# A nanobody against an Rrf2 family regulator

A tryptophan, in a loop beside two short stretches of strand, marked the site studied here on an Rrf2 family transcriptional regulator from unclassified Candidatus Omnitrophota. The sequence may be one domain of the protein. All structures and effects on binding were computed rather than measured, and may be mistaken.

Target: MKISAKTEYACQALLELALHWPKVEPVQINTIADKHKISLKFLPHILLQLKQFGYVESSRGQKGGYLLAKSPKEISLVDVVTHFNDLKIKGPVQRSKGKVGNVLAAIWEETDQVLLNHLKNINFEDIAQRERKLTKIPMYTI

Starting nanobody: QVQLQESGGGLVQPGGSLRLSCAASGTILSLHATGWYRQAPGKERELVASISKGGSPGYAESVEGRFTISRDNVKNTLYLQMNSLKPEDTAMYYCRDGRYGSWGQGTQVTVSS

Residues were numbered sequentially along each chain, not by an antibody scheme. Initially, the nanobody's Ala33, Tyr37, Leu47, Ser50 and Arg96 met the target loop running from Trp21 to Glu25, while its CDR2 hydrogen-bonded to the target's Glu57, Ser58 and Ala69. Every mutation was in the nanobody, and each mutant was compared with the parent, the best design up to that point.

## CDR2 and its surroundings

Ser56Gly with Gly58Ala gave a far poorer predicted binder. In the parent, Ser56 hydrogen-bonded to the backbone of target Ala69 and rested against Lys70, while Gly58 grazed Trp21 and Pro22. The mutant could not be placed reliably, so its contacts were unknown. Losing the hydroxyl or crowding position 58 may have been responsible.

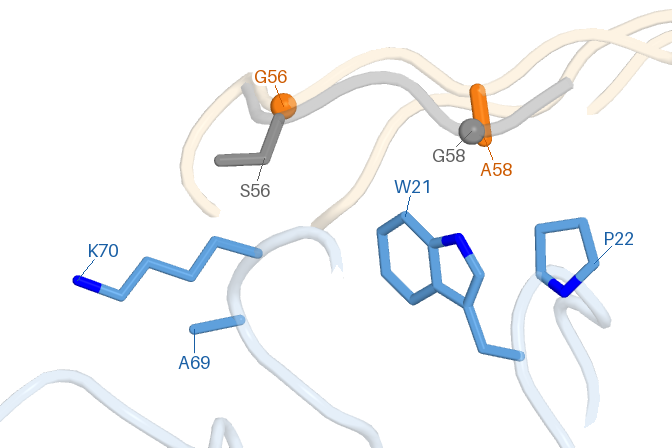
Ser56Gly and Gly58Ala, with old side chains in gray, new ones in orange, and target Trp21, Pro22, Ala69 and Lys70 in blue. Here and below, any dashes link polar atoms that lie close in one sampled model; the text follows the consensus of the predictions, so the two can differ.

With Ser52Leu and Tyr100Pro, predicted affinity fell. Leucine traded the serine's hydrogen bond to the backbone of target Ala69 for packing against Trp21, Ala69 and Lys70. Binder Leu47 gained contact with target Lys23, but Lys53 and Gly54 lost their backbone bonds to Glu57, and Ser56 its bond to Ala69. The bulkier side chain may have pushed CDR2 out of position. Neither residue at 100 touched the target steadily.

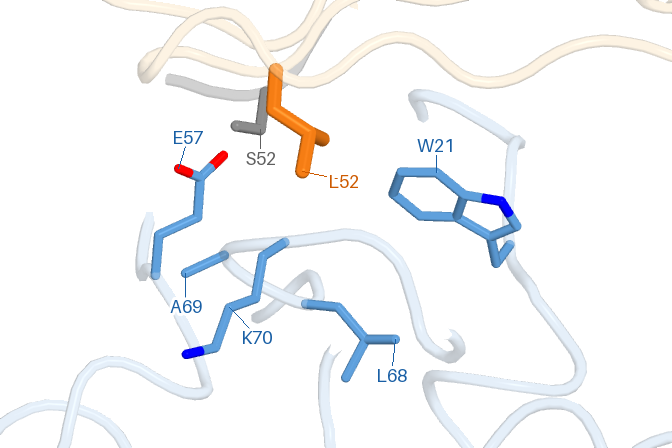
Ser52Leu with target Trp21, Glu57, Leu68, Ala69 and Lys70.

Gly35Ile and Ser52Asn together were predicted to be severely damaging. Gly35 had only brushed target Val24, and Ser52 had bonded to the Ala69 backbone. No dependable complex emerged. Both replacements were larger, so crowding was plausible at either position.

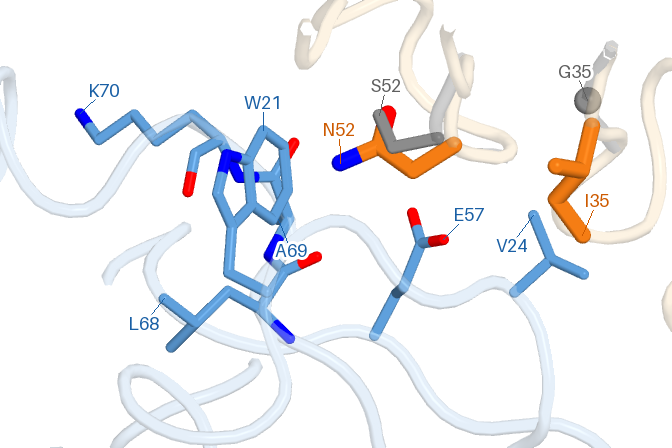
Ser52Asn and Gly35Ile laid onto the parent's pose, with target Trp21, Val24, Glu57, Ala69 and Lys70.

For Thr34Val with Lys53Tyr, the predicted effect was strongly negative. Thr34 had made slight contact with target Val24. Lys53 had leaned on Glu57, bonded to it through its own backbone, and reached the backbone of Ser58. A rigid, neutral ring may have suited this acidic spot less than a flexible lysine, but the mutant's placement was too uncertain to tell.

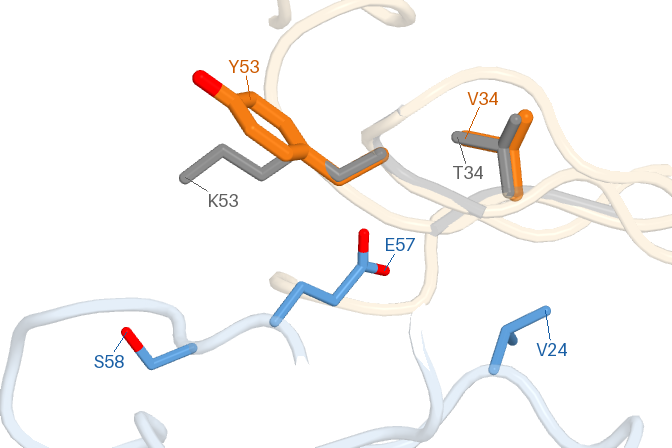
Lys53Tyr and Thr34Val with target Val24, Glu57 and Ser58.

The mutant carrying Gly54Asn and Gly58Leu was a much poorer predicted binder. Gly54 had offered a backbone hydrogen bond to target Glu57, and Gly58 had lain just within reach of Trp21 and Pro22. Glycine needs little room and permits unusual backbone angles, and either property could have mattered. No trustworthy pose was available to decide.

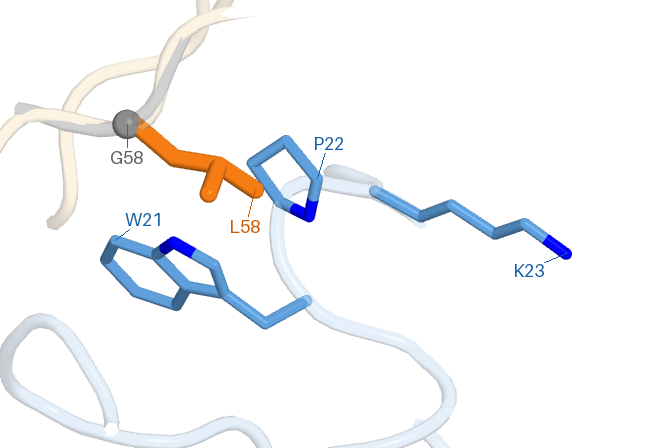
Gly58Leu laid onto the parent's pose, with target Trp21, Pro22 and Lys23.

After Gly54Phe and Pro57Leu, the modelled interface deteriorated sharply, leaving no reliable arrangement. An aromatic ring may have been too large where Gly54 had bonded to target Glu57. Binder Pro57 had hardly touched Trp21, but could have helped hold CDR2 in shape.

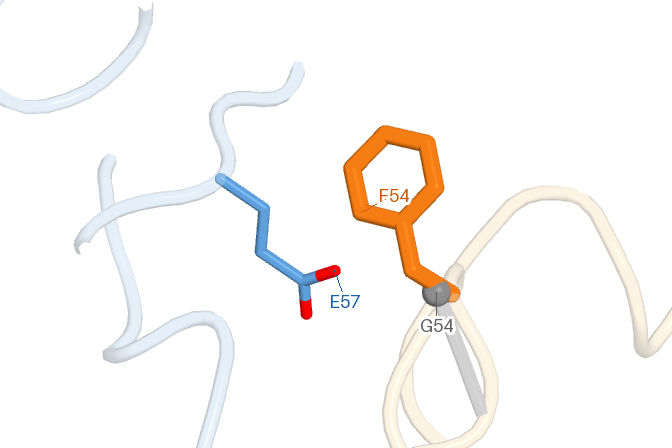
Gly54Phe with target Glu57.

## The CDR2 and CDR3 sides of the site

Ser56Asp with Tyr100Ser lowered predicted affinity. Aspartate still lay against target Lys70, but lost the serine's bond to the Ala69 backbone and brought a negative charge close to Glu74. Those costs may have outweighed a new contact between binder Leu47 and target Lys23 in this pose. Position 100 remained without steady contact.

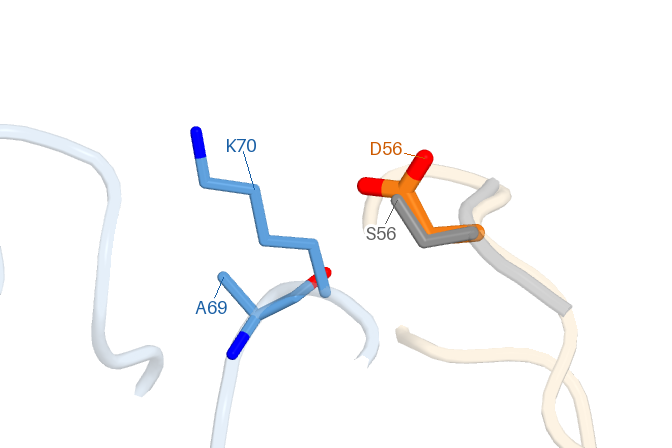
Ser56Asp with target Ala69 and Lys70.

The combination of Gly35Ala and Gly98Glu was predicted to be damaging. Both glycines had only skimmed the target loop around Val24. Both new side chains pressed against that valine, and Glu98 hydrogen-bonded to target Ser59. However, binder Arg96 lost its packing and salt bridge with Glu25, suggesting that the added atoms had displaced a more useful interaction.

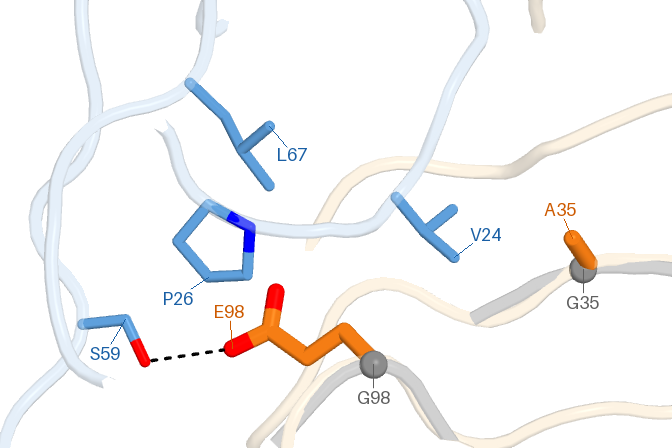
Gly98Glu and Gly35Ala with target Val24, Pro26, Ser59 and Leu67.

When Gly54Phe was paired with Pro57Thr, predicted affinity dropped steeply. The mutant had no credible pose, so the fate of the bond from position 54 to target Glu57 was unknown. Both Phe54 mutants had also removed the proline near Trp21, so the ring could not be blamed alone.

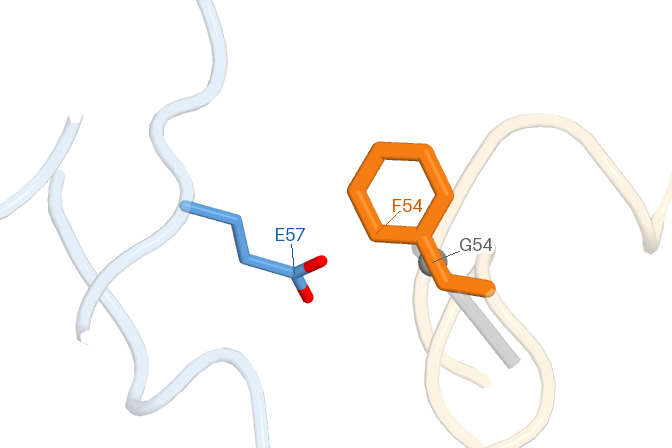
Gly54Phe beside target Glu57.

Gly54Ser with Arg99Lys gave a better predicted binder. Ser54 kept the backbone bond to target Glu57 and added a hydrogen bond to the Ala69 backbone. A small hydroxyl side chain apparently fitted where asparagine and phenylalanine may not have. Lys99 bonded to the backbone of target Arg60, which the arginine had scarcely reached. Either mutation could have helped, and both were carried forward.

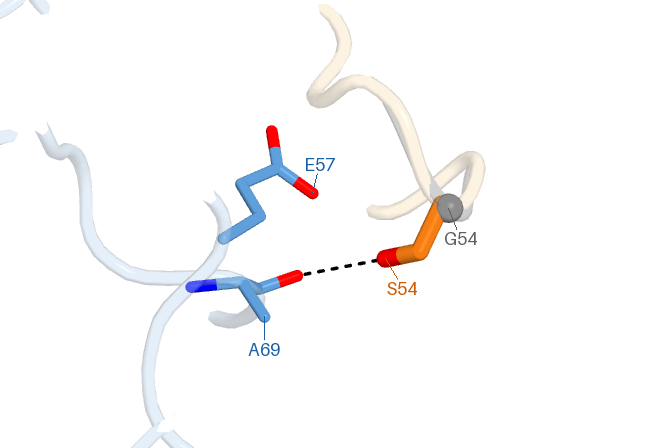
Gly54Ser with target Glu57 and Ala69.

## CDR1 and the Trp21 loop

With Ala33Met and Ser56Asp, the modelled interface improved and the nanobody shifted on the target. Alanine had touched only Val24. The long, flexible methionine lay against target Trp21, Pro22, Val24 and Leu67, a hydrophobic cluster suited to it, and its backbone bonded to Glu57. Asp56 gave up the bond to Ala69 for one to the Ser71 backbone, and rested against Lys70 and Ser71.

Binder Tyr37 moved its hydrogen bond from target Glu25 to the backbone of Val24, which it now also leaned on. Leu47 reached Lys23, while Lys53 lost its packing and backbone bond with Glu57. Asp56 had earlier appeared in a poorer mutant, so Met33 may have driven the gain, or the new pose may have accommodated the aspartate better. Both mutations entered the parent.

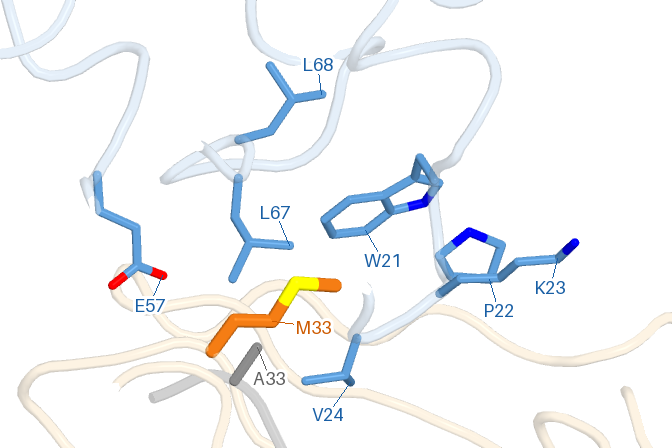
Ala33Met with target Trp21, Pro22, Val24, Glu57 and Leu67.

The predicted effect of Leu31Phe with Ser50Asn was heavily negative. Leu31 had been marginal to target Glu57, whereas Ser50 had bonded to the Pro22 backbone. A longer amide might not have fitted that short gap, though no firm pose was obtained to show it.

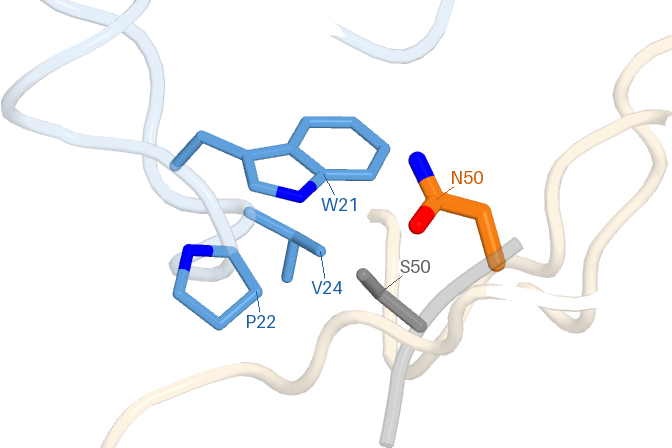
Ser50Asn with target Trp21, Pro22 and Val24.

## CDR3 and the segment around Ser59

Gly58Ala with Lys99Pro made a far poorer predicted binder, whose position was unresolved. In the parent, Lys99 lay against target Arg60 and bonded through its backbone to Ser59 and Arg60. Proline lacks a backbone NH and could have disrupted this pairing. Yet every mutant replacing binder Gly58, beside Trp21 and Pro22, had fared badly, so either change was suspect.

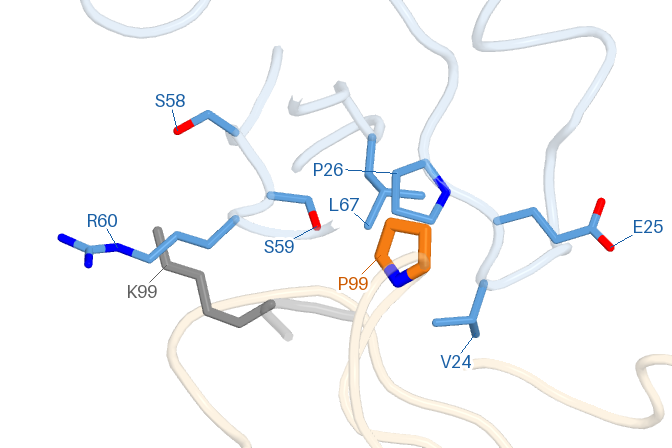
Lys99Pro laid onto the parent's pose, with target Val24, Ser58, Ser59, Arg60 and Leu67.

On introducing Ser50Asn and Gly98Val, predicted affinity fell a long way. Ser50 had bonded to the backbone of target Pro22, and the Gly98 backbone to Ser59. The complex was too uncertain to interpret. Asn50 had now featured in two large losses, but a branched side chain could also have crowded position 98, as glutamate may have done.

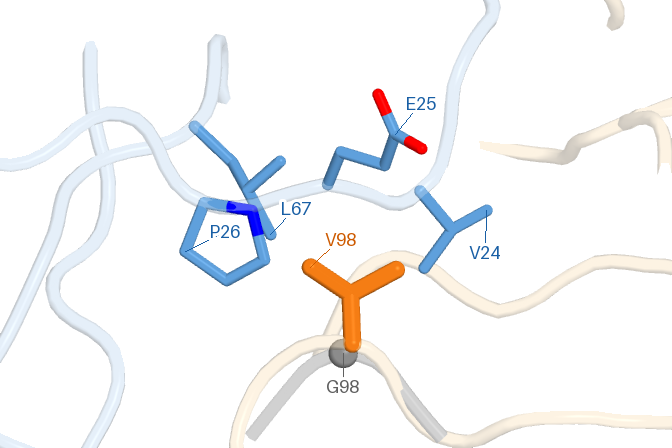
Gly98Val laid onto the parent's pose, with target Val24, Glu25, Pro26 and Leu67.

Ser52Ala with Lys99Tyr was predicted to be advantageous. Tyr99 preserved the backbone bonds to target Ser59 and Arg60, lay along Ser58, Ser59 and Arg60, and removed a positive charge from beside the arginine. Ala52 lost the bond to Ala69 but stayed against Trp21 and Lys70, and binder Ser54 gained contact with Lys70. Alongside the leucine and asparagine results, this suggested that small size mattered more at 52 than a hydroxyl. Both mutations were kept, their separate contributions unknown.

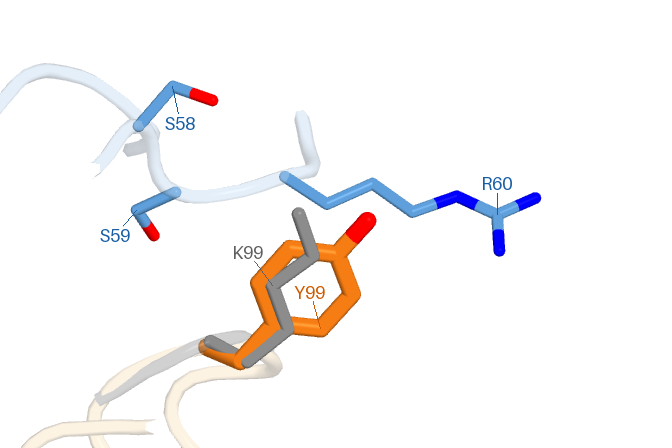
Lys99Tyr with target Ser58, Ser59 and Arg60.

## The whole interface

That mutant was the best overall, with a confidently modelled interface and far higher predicted affinity than the start. It differed by Ala33Met, Ser52Ala, Gly54Ser, Ser56Asp and Arg99Tyr.

Final nanobody: QVQLQESGGGLVQPGGSLRLSCAASGTILSLHMTGWYRQAPGKERELVASIAKSGDPGYAESVEGRFTISRDNVKNTLYLQMNSLKPEDTAMYYCRDGYYGSWGQGTQVTVSS

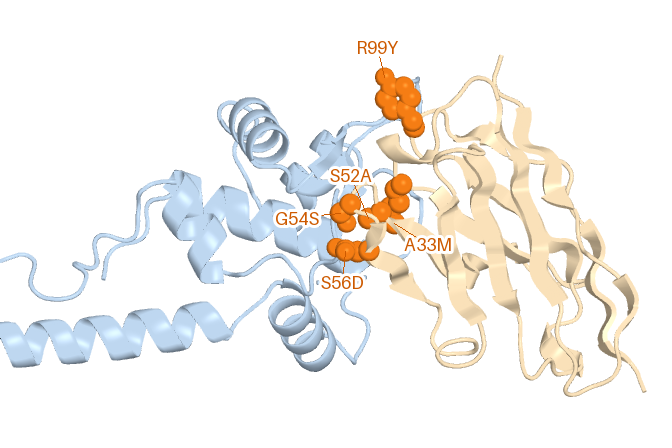
The final complex, with the target pale blue, the nanobody pale orange, and side chains that differ from the start as orange spheres.

The predictions favored a flexible hydrophobic side chain at binder position 33, against target Trp21, Pro22, Val24 and Leu67. Around it, binder Tyr37 and Arg96 bonded to the Val24 backbone, Leu47 covered Pro22 and Lys23, Ser50 bonded to the Pro22 backbone, and His32 to Glu57.

Along target Ala69 to Ser71, they favored short side chains: alanine at 52, serine at 54 and, in the shifted pose, aspartate at 56. Beside target Ser59 and Arg60, they favored glycine at 98 and a neutral aromatic residue at 99, with the backbone free to hydrogen-bond.

The changes to avoid, with the caution that all were tested in pairs, were side chains larger than serine at 50, 52 and 54, replacement of Gly35, Pro57, Gly58 or Gly98, tyrosine at 53, and proline at 99. Added packing tended to be favored when the surrounding polar contacts survived or found new partners.